The target is a cardiolipin synthase N-terminal domain-containing protein from Corynebacterium: MKCKKCANKTKWEDLSQKQKAGILVFGGVDLVAKLAAWHYLYHLPAEQIRGKKAWWVPITLINGVGSPAFLLFGRK

The starting design is a 72-residue minibinder: SRIMRLLKEWMRLIYEVDNLAIEVADRGFAADADPDDEAKARAYRDGMTELLALYGRQVRVQFQLDGAILAQ

The site is mostly helical and hydrophobic. The binder's two helices cover target Trp12, Ile23 and Leu24 at one end and Trp55, Pro58 and Leu61 toward the other, with the target's polar Lys34 and Asn63 in between. All structures and outcomes here come from computation, not experiment. Each variant is built on the best design so far, called the template, and replaces it only if predicted to bind better. Changes always refer to the binder.

We begin with I14T+L51F. Binder Ile14 rests against target Asn63, and binder Leu51 against target Pro58 and Leu61. The predicted effect on binding is strongly unfavorable. No reliable bound arrangement emerges, so contacts cannot tell us which change is responsible.

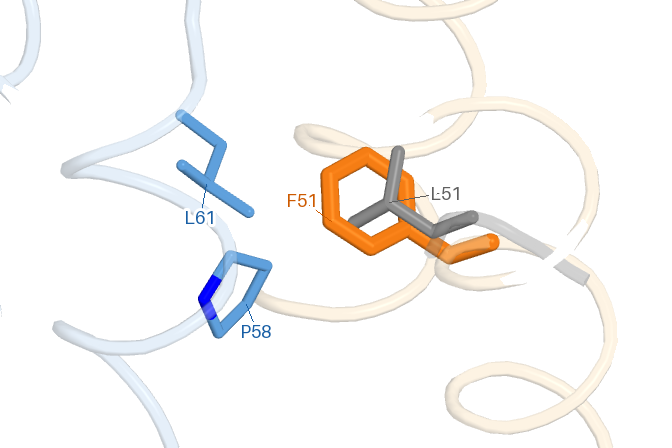
L51F is shown with the old side chain in gray, the new one in orange, and target Pro58 and Leu61 in blue. Each close-up shows one of several predicted models, with close polar atoms joined by dashes; the text goes by what most predictions agree on, which may be fewer bonds.

Y55H replaces a tyrosine lying against target Lys34 and Leu61. Modelled binding improves, and this variant becomes the template. Histidine keeps both contacts and adds a hydrogen bond to Lys34. An unprotonated ring nitrogen can accept a hydrogen bond from lysine, which plausibly explains the gain.

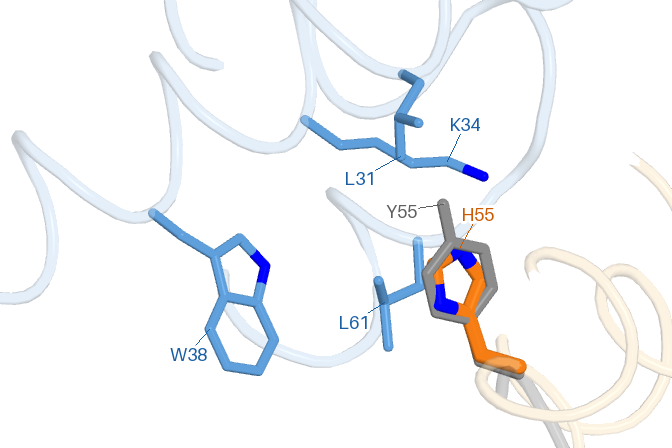
Y55H is shown with target Leu31, Lys34, Trp38 and Leu61.

L7M+A21L alters a leucine touching target Leu15 and Ile23, and an alanine grazing target Pro58 and Ile62. Set against the template, the variant is predicted to be a much weaker binder. It cannot be placed reliably on the target. Leucine may be too bulky at position 21, although neither change is tested alone.

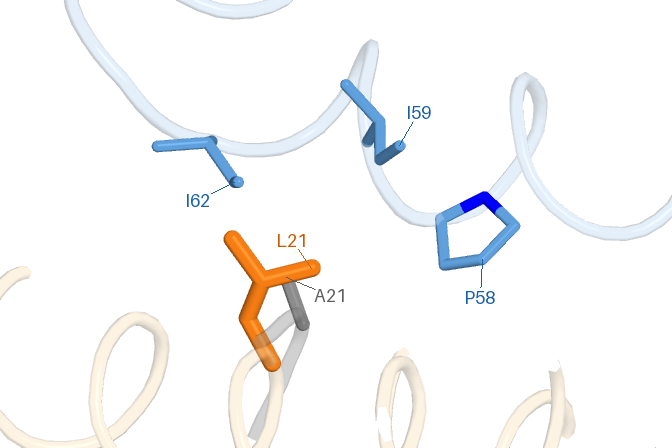
A21L is overlaid on the earlier design's pose, beside target Pro58, Ile59 and Ile62.

In V17M+Q62M, the original valine only brushes target Leu61 and Asn63, while the glutamine hydrogen-bonds to the backbone of target Gly27. Affinity is estimated to be lower than the template's. Binder Met17 gains little contact, and binder Met62 still touches Gly27 but cannot donate that hydrogen bond. The bond from binder His55 to target Lys34 also disappears, and both losses may contribute.

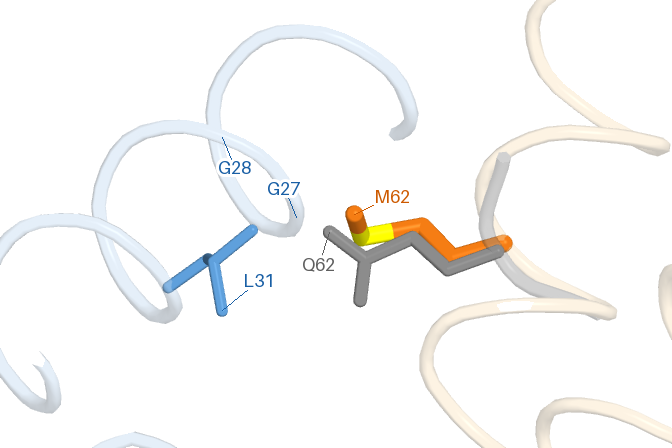
Q62M is shown with target Gly27, Gly28 and Leu31.

I14N+Q58D changes two partners of target Asn63: the isoleucine leans on it and the glutamine hydrogen-bonds to it. Modelled in the complex, the variant appears to bind more weakly. Binder Asn14 gains a backbone hydrogen bond to Asn63, but binder Asp58 hardly reaches that residue, perhaps because aspartate is shorter than glutamine.

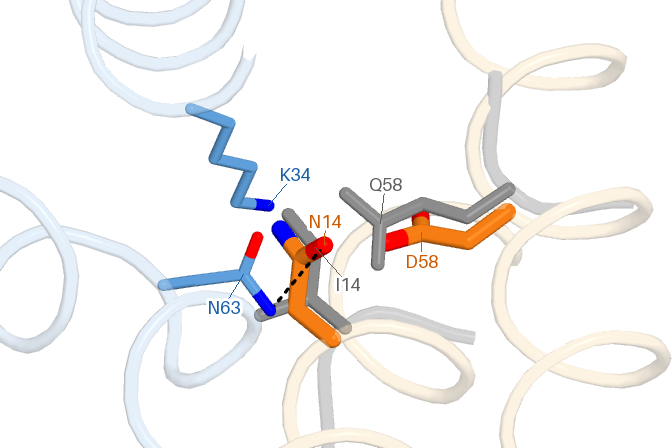
I14N+Q58D is shown with target Lys34 and Asn63.

V24M+I69Y enlarges a valine on target Pro58 and an isoleucine on target Lys20, Ile23 and Leu24. The computed effect on binding is about neutral, so the template stays. The methionine keeps Pro58, while the tyrosine reaches target Trp12 and hydrogen-bonds to target Gln17. Lost contacts with target Leu15, Ile23 and Phe26 may offset these gains.

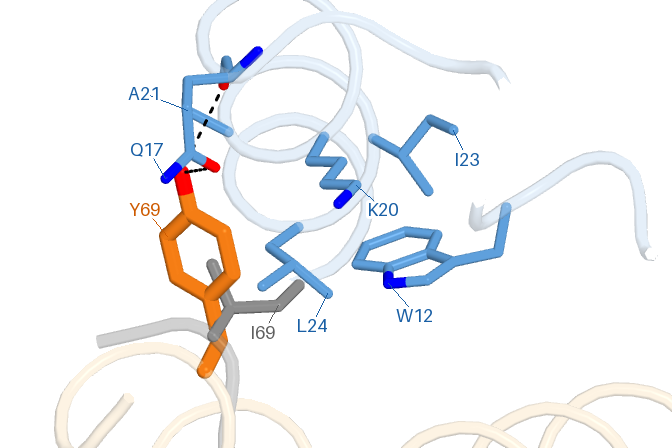
I69Y is shown with target Trp12, Gln17, Lys20, Ala21, Ile23 and Leu24.

Q58E+I69D replaces that same isoleucine and the glutamine bonded to target Asn63. Predicted binding deteriorates sharply. There is no dependable complex to inspect, but placing a carboxylate against the target's hydrophobic Ile23 and Leu24 is likely to be costly.

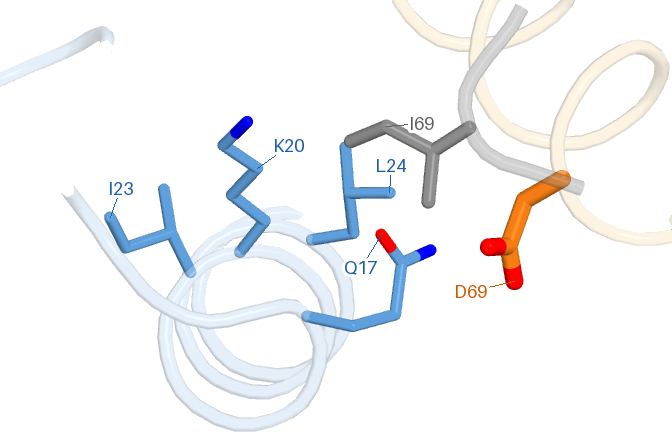
I69D is shown with target Gln17, Lys20, Ile23 and Leu24.

F29M+L51V changes a phenylalanine on target Trp55 and the leucine on target Pro58 and Leu61. The variant is predicted to be a stronger binder than the template, and both changes carry forward. The methionine keeps Trp55, the valine keeps only Leu61, and binder Val17 and Ala21 now also meet Leu61. A smaller side chain at 51 may let its neighbors settle closer, though either change could supply the gain.

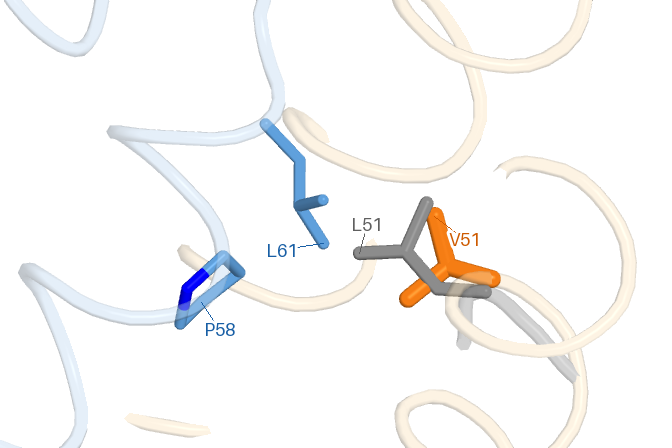
L51V is shown with target Pro58 and Leu61.

D32E+M48I alters an aspartate against target Lys52 and a methionine spanning target Val57 and Pro58. Estimated affinity falls below the template's. The glutamate adds contact with target Ala54, but the isoleucine loses Val57, suggesting that methionine's reach is useful here.

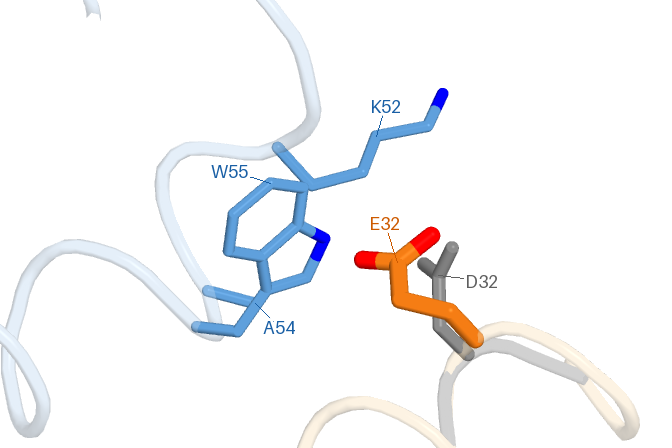
D32E is shown with target Lys52, Ala54 and Trp55.

I14L+A25K replaces the isoleucine on target Asn63 and an alanine on target Pro58 and Ile59. In the model, the variant seems no different as a binder, and it is not kept. Both new residues retain those contacts. Leucine resembles isoleucine, and lysine's hydrocarbon stem can probably stand in for alanine's methyl group.

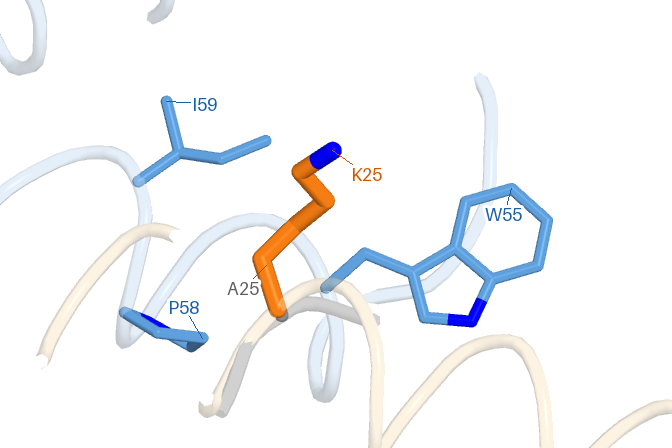
A25K is shown with target Trp55, Pro58 and Ile59.

In D18S+H55M, the original aspartate hydrogen-bonds to both backbone and side chain of target Asn63, and the histidine bonds to target Lys34. The expected effect on binding is very unfavorable. The model finds no convincing placement. Serine is probably too short to replace the aspartate, and methionine is a poor hydrogen-bond partner for lysine.

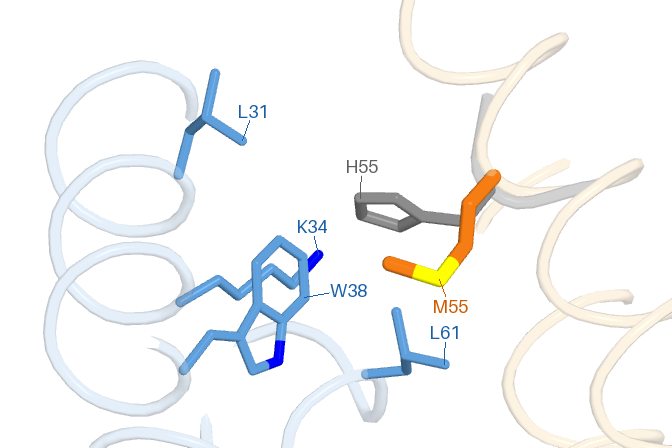
H55M is overlaid on the earlier design's pose, beside target Leu31, Lys34, Trp38 and Leu61.

I14Q+D32N puts amides in place of the isoleucine on target Asn63 and the aspartate on target Lys52. Computed binding deteriorates greatly. Binder Gln14 hydrogen-bonds to Asn63, but binder Asp18 loses its bond to that residue's backbone, and binder Asn32 scarcely meets Lys52. Both the disturbed bonding and the removal of a negative charge beside lysine may matter.

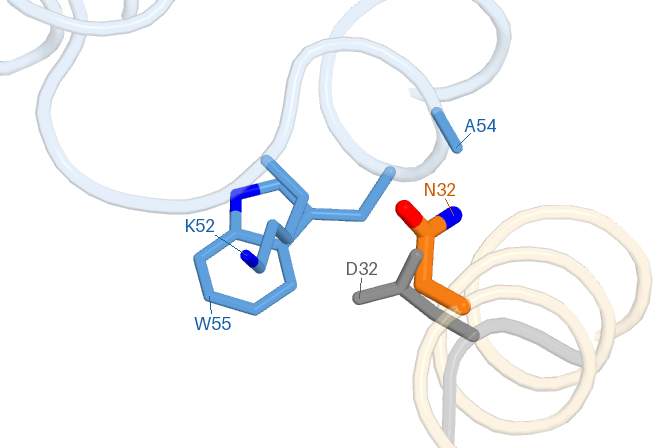
D32N is shown with target Lys52, Ala54 and Trp55.

I14Q+L70S pairs the same change beside target Asn63 with replacement of a leucine touching target Leu24. This variant is predicted to bind more weakly than the template. The glutamine makes a backbone hydrogen bond to Asn63, while the serine has no lasting target contact. The milder drop hints that D32N contributes to the previous result, though I14Q is never isolated.

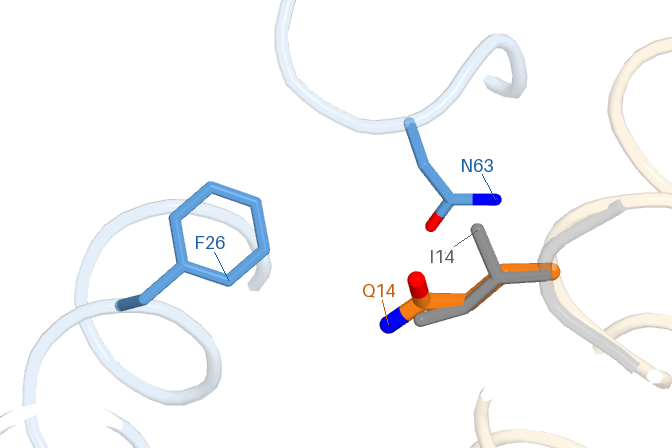
I14Q is shown with target Phe26 and Asn63.

H55Y+D66E reverts the histidine bonded to target Lys34 and lengthens an aspartate on target Leu24. Affinity is estimated to be lower than the template's. The glutamate keeps Leu24, and the tyrosine touches target Trp38 but lacks the bond to Lys34. This agrees with Y55H alone: the hydrogen bond seems worth more than the larger ring.

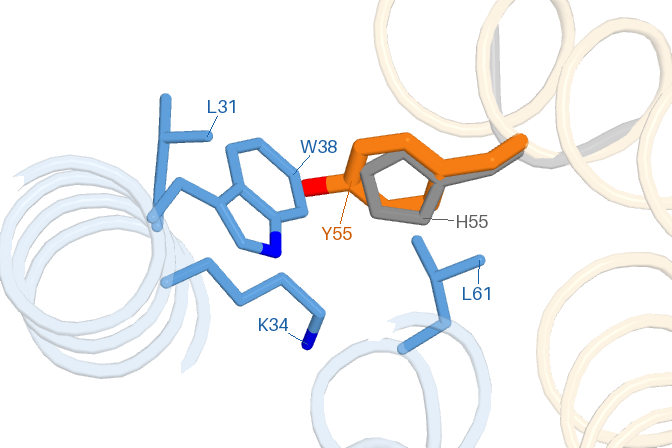
H55Y is shown with target Leu31, Lys34, Trp38 and Leu61.

Q58D+D66F changes the glutamine bonded to target Asn63 and the aspartate on target Leu24. The modelled variant appears to be a far weaker binder. The phenylalanine spreads over target Ile23, Leu24 and Gly27, possibly displacing binder Gln62 and Leu65, which lose contacts there. Binder Asp58 again fails to bond to Asn63.

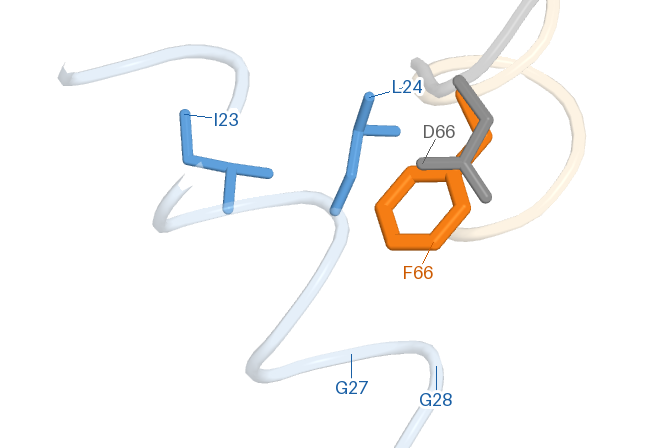
D66F is shown with target Ile23, Leu24, Gly27 and Gly28.

D18E+V51A lengthens the aspartate bonded to target Asn63 and trims the valine on target Leu61. The predicted effect on binding is severely unfavorable. The glutamate touches target Ile62 but makes no bonds to Asn63, and the alanine only skims Leu61. Charge alone is apparently insufficient at 18, and alanine may be too small at 51.

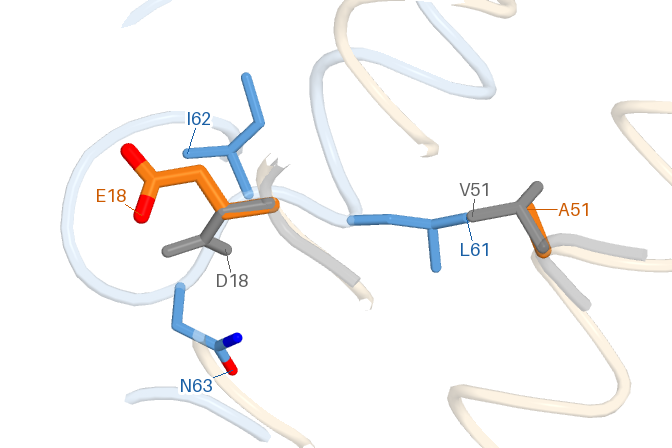
D18E+V51A is shown with target Leu61, Ile62 and Asn63.

L52F+Q58I replaces a leucine grazing target Leu61 and the glutamine bonded to target Asn63. Modelled binding deteriorates steeply. The phenylalanine lies against target Val57 and Leu61, but isoleucine's side chain cannot hydrogen-bond to Asn63. The added packing seemingly fails to make up for that polar contact.

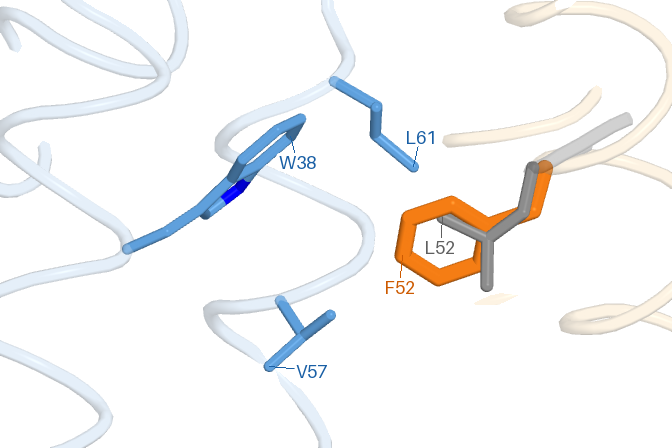
L52F is shown with target Trp38, Val57 and Leu61.

I3P+G28A changes two residues in marginal contact, an isoleucine near target Leu15 and a glycine near target Trp55. The variant is predicted to be a stronger binder and becomes the template. The alanine now rests on Trp55, while binder Pro3, Leu7 and Leu65 all gain contact with target Trp12. Alanine favors a helix more than glycine does, and proline is tolerated in a helix's first turn, so either change could help.

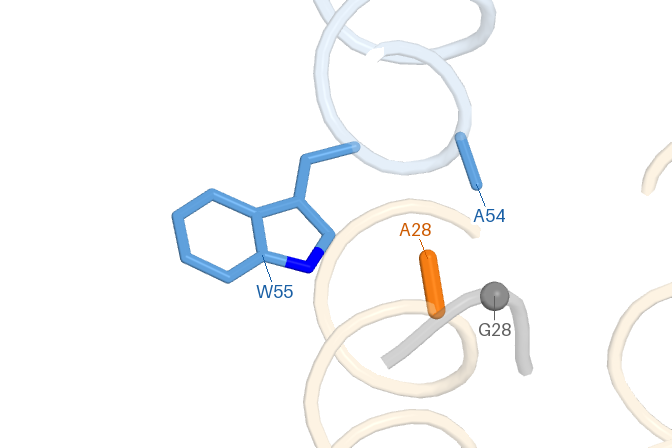
G28A is shown with target Ala54 and Trp55.

M11D+A25Y replaces a methionine on target Ala7 and the alanine on target Pro58 and Ile59. Estimated affinity is close to the template's, and neither change is kept. The aspartate forms a salt bridge with target Lys2, and the tyrosine reaches target Trp55 as binder Met29 loses it. One Trp55 contact may simply replace another, and salt bridges often add little when exposed to water.

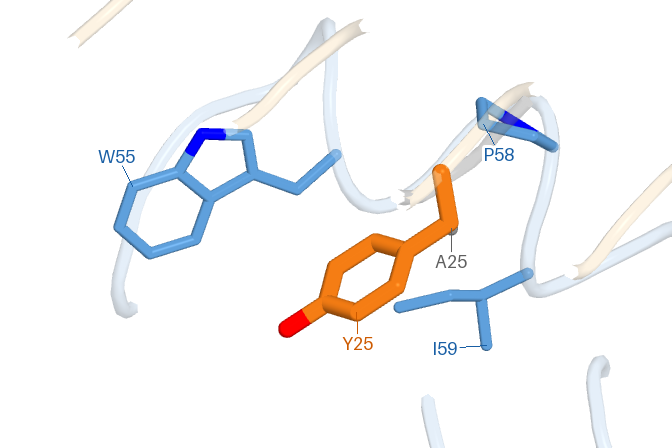
A25Y is shown with target Trp55, Pro58 and Ile59.

The best design overall carries I3P+G28A+F29M+L51V+Y55H. Its interface is modelled with confidence, and it is predicted to bind far better than the starting design: SRPMRLLKEWMRLIYEVDNLAIEVADRAMAADADPDDEAKARAYRDGMTEVLALHGRQVRVQFQLDGAILAQ

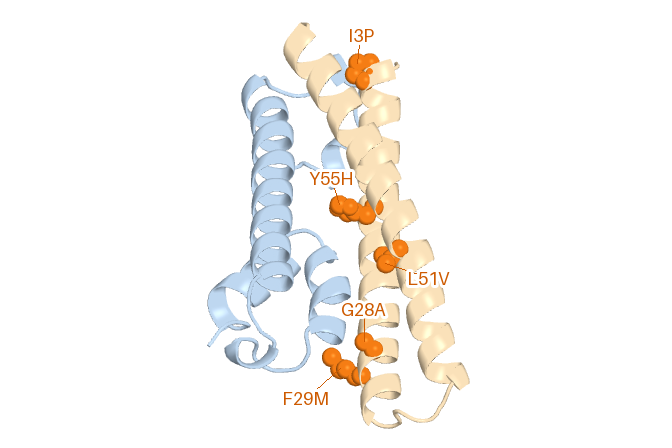
The final complex is shown with the target in pale blue, the binder in pale orange, and side chains that differ from the start as orange spheres.

For this target, the predictions favor a binder with precisely sized polar groups at the center of the interface. Binder Asp18 and Gln58 bond to target Asn63, binder Gln62 to the backbone of target Gly27, and binder His55 to target Lys34. Only His55 is supported by a single change, and the other preferences are inferred from pairs. Binder position 14 appears to suit isoleucine or leucine, despite its polar neighbor.

Around this center, the predictions favor hydrophobic side chains that fit without crowding. These are binder Ala21 and Val51 on target Leu61, binder Met48 on target Val57 and Pro58, and binder Ala28 and Met29 on target Trp55, with binder Asp32 nearby to pair with target Lys52. At the other end, binder Pro3, Leu7, Leu65, Ile69 and Leu70 cover the target patch formed by Trp12, Ile23 and Leu24. Binder positions 24 and 25 seem to tolerate larger residues without clear benefit.

The predictions argue against polar residues at binder position 14, bulk at 21, a negative charge at 69, and any change of length or chemistry that sacrifices the central hydrogen bonds, even when the variant gains packing elsewhere.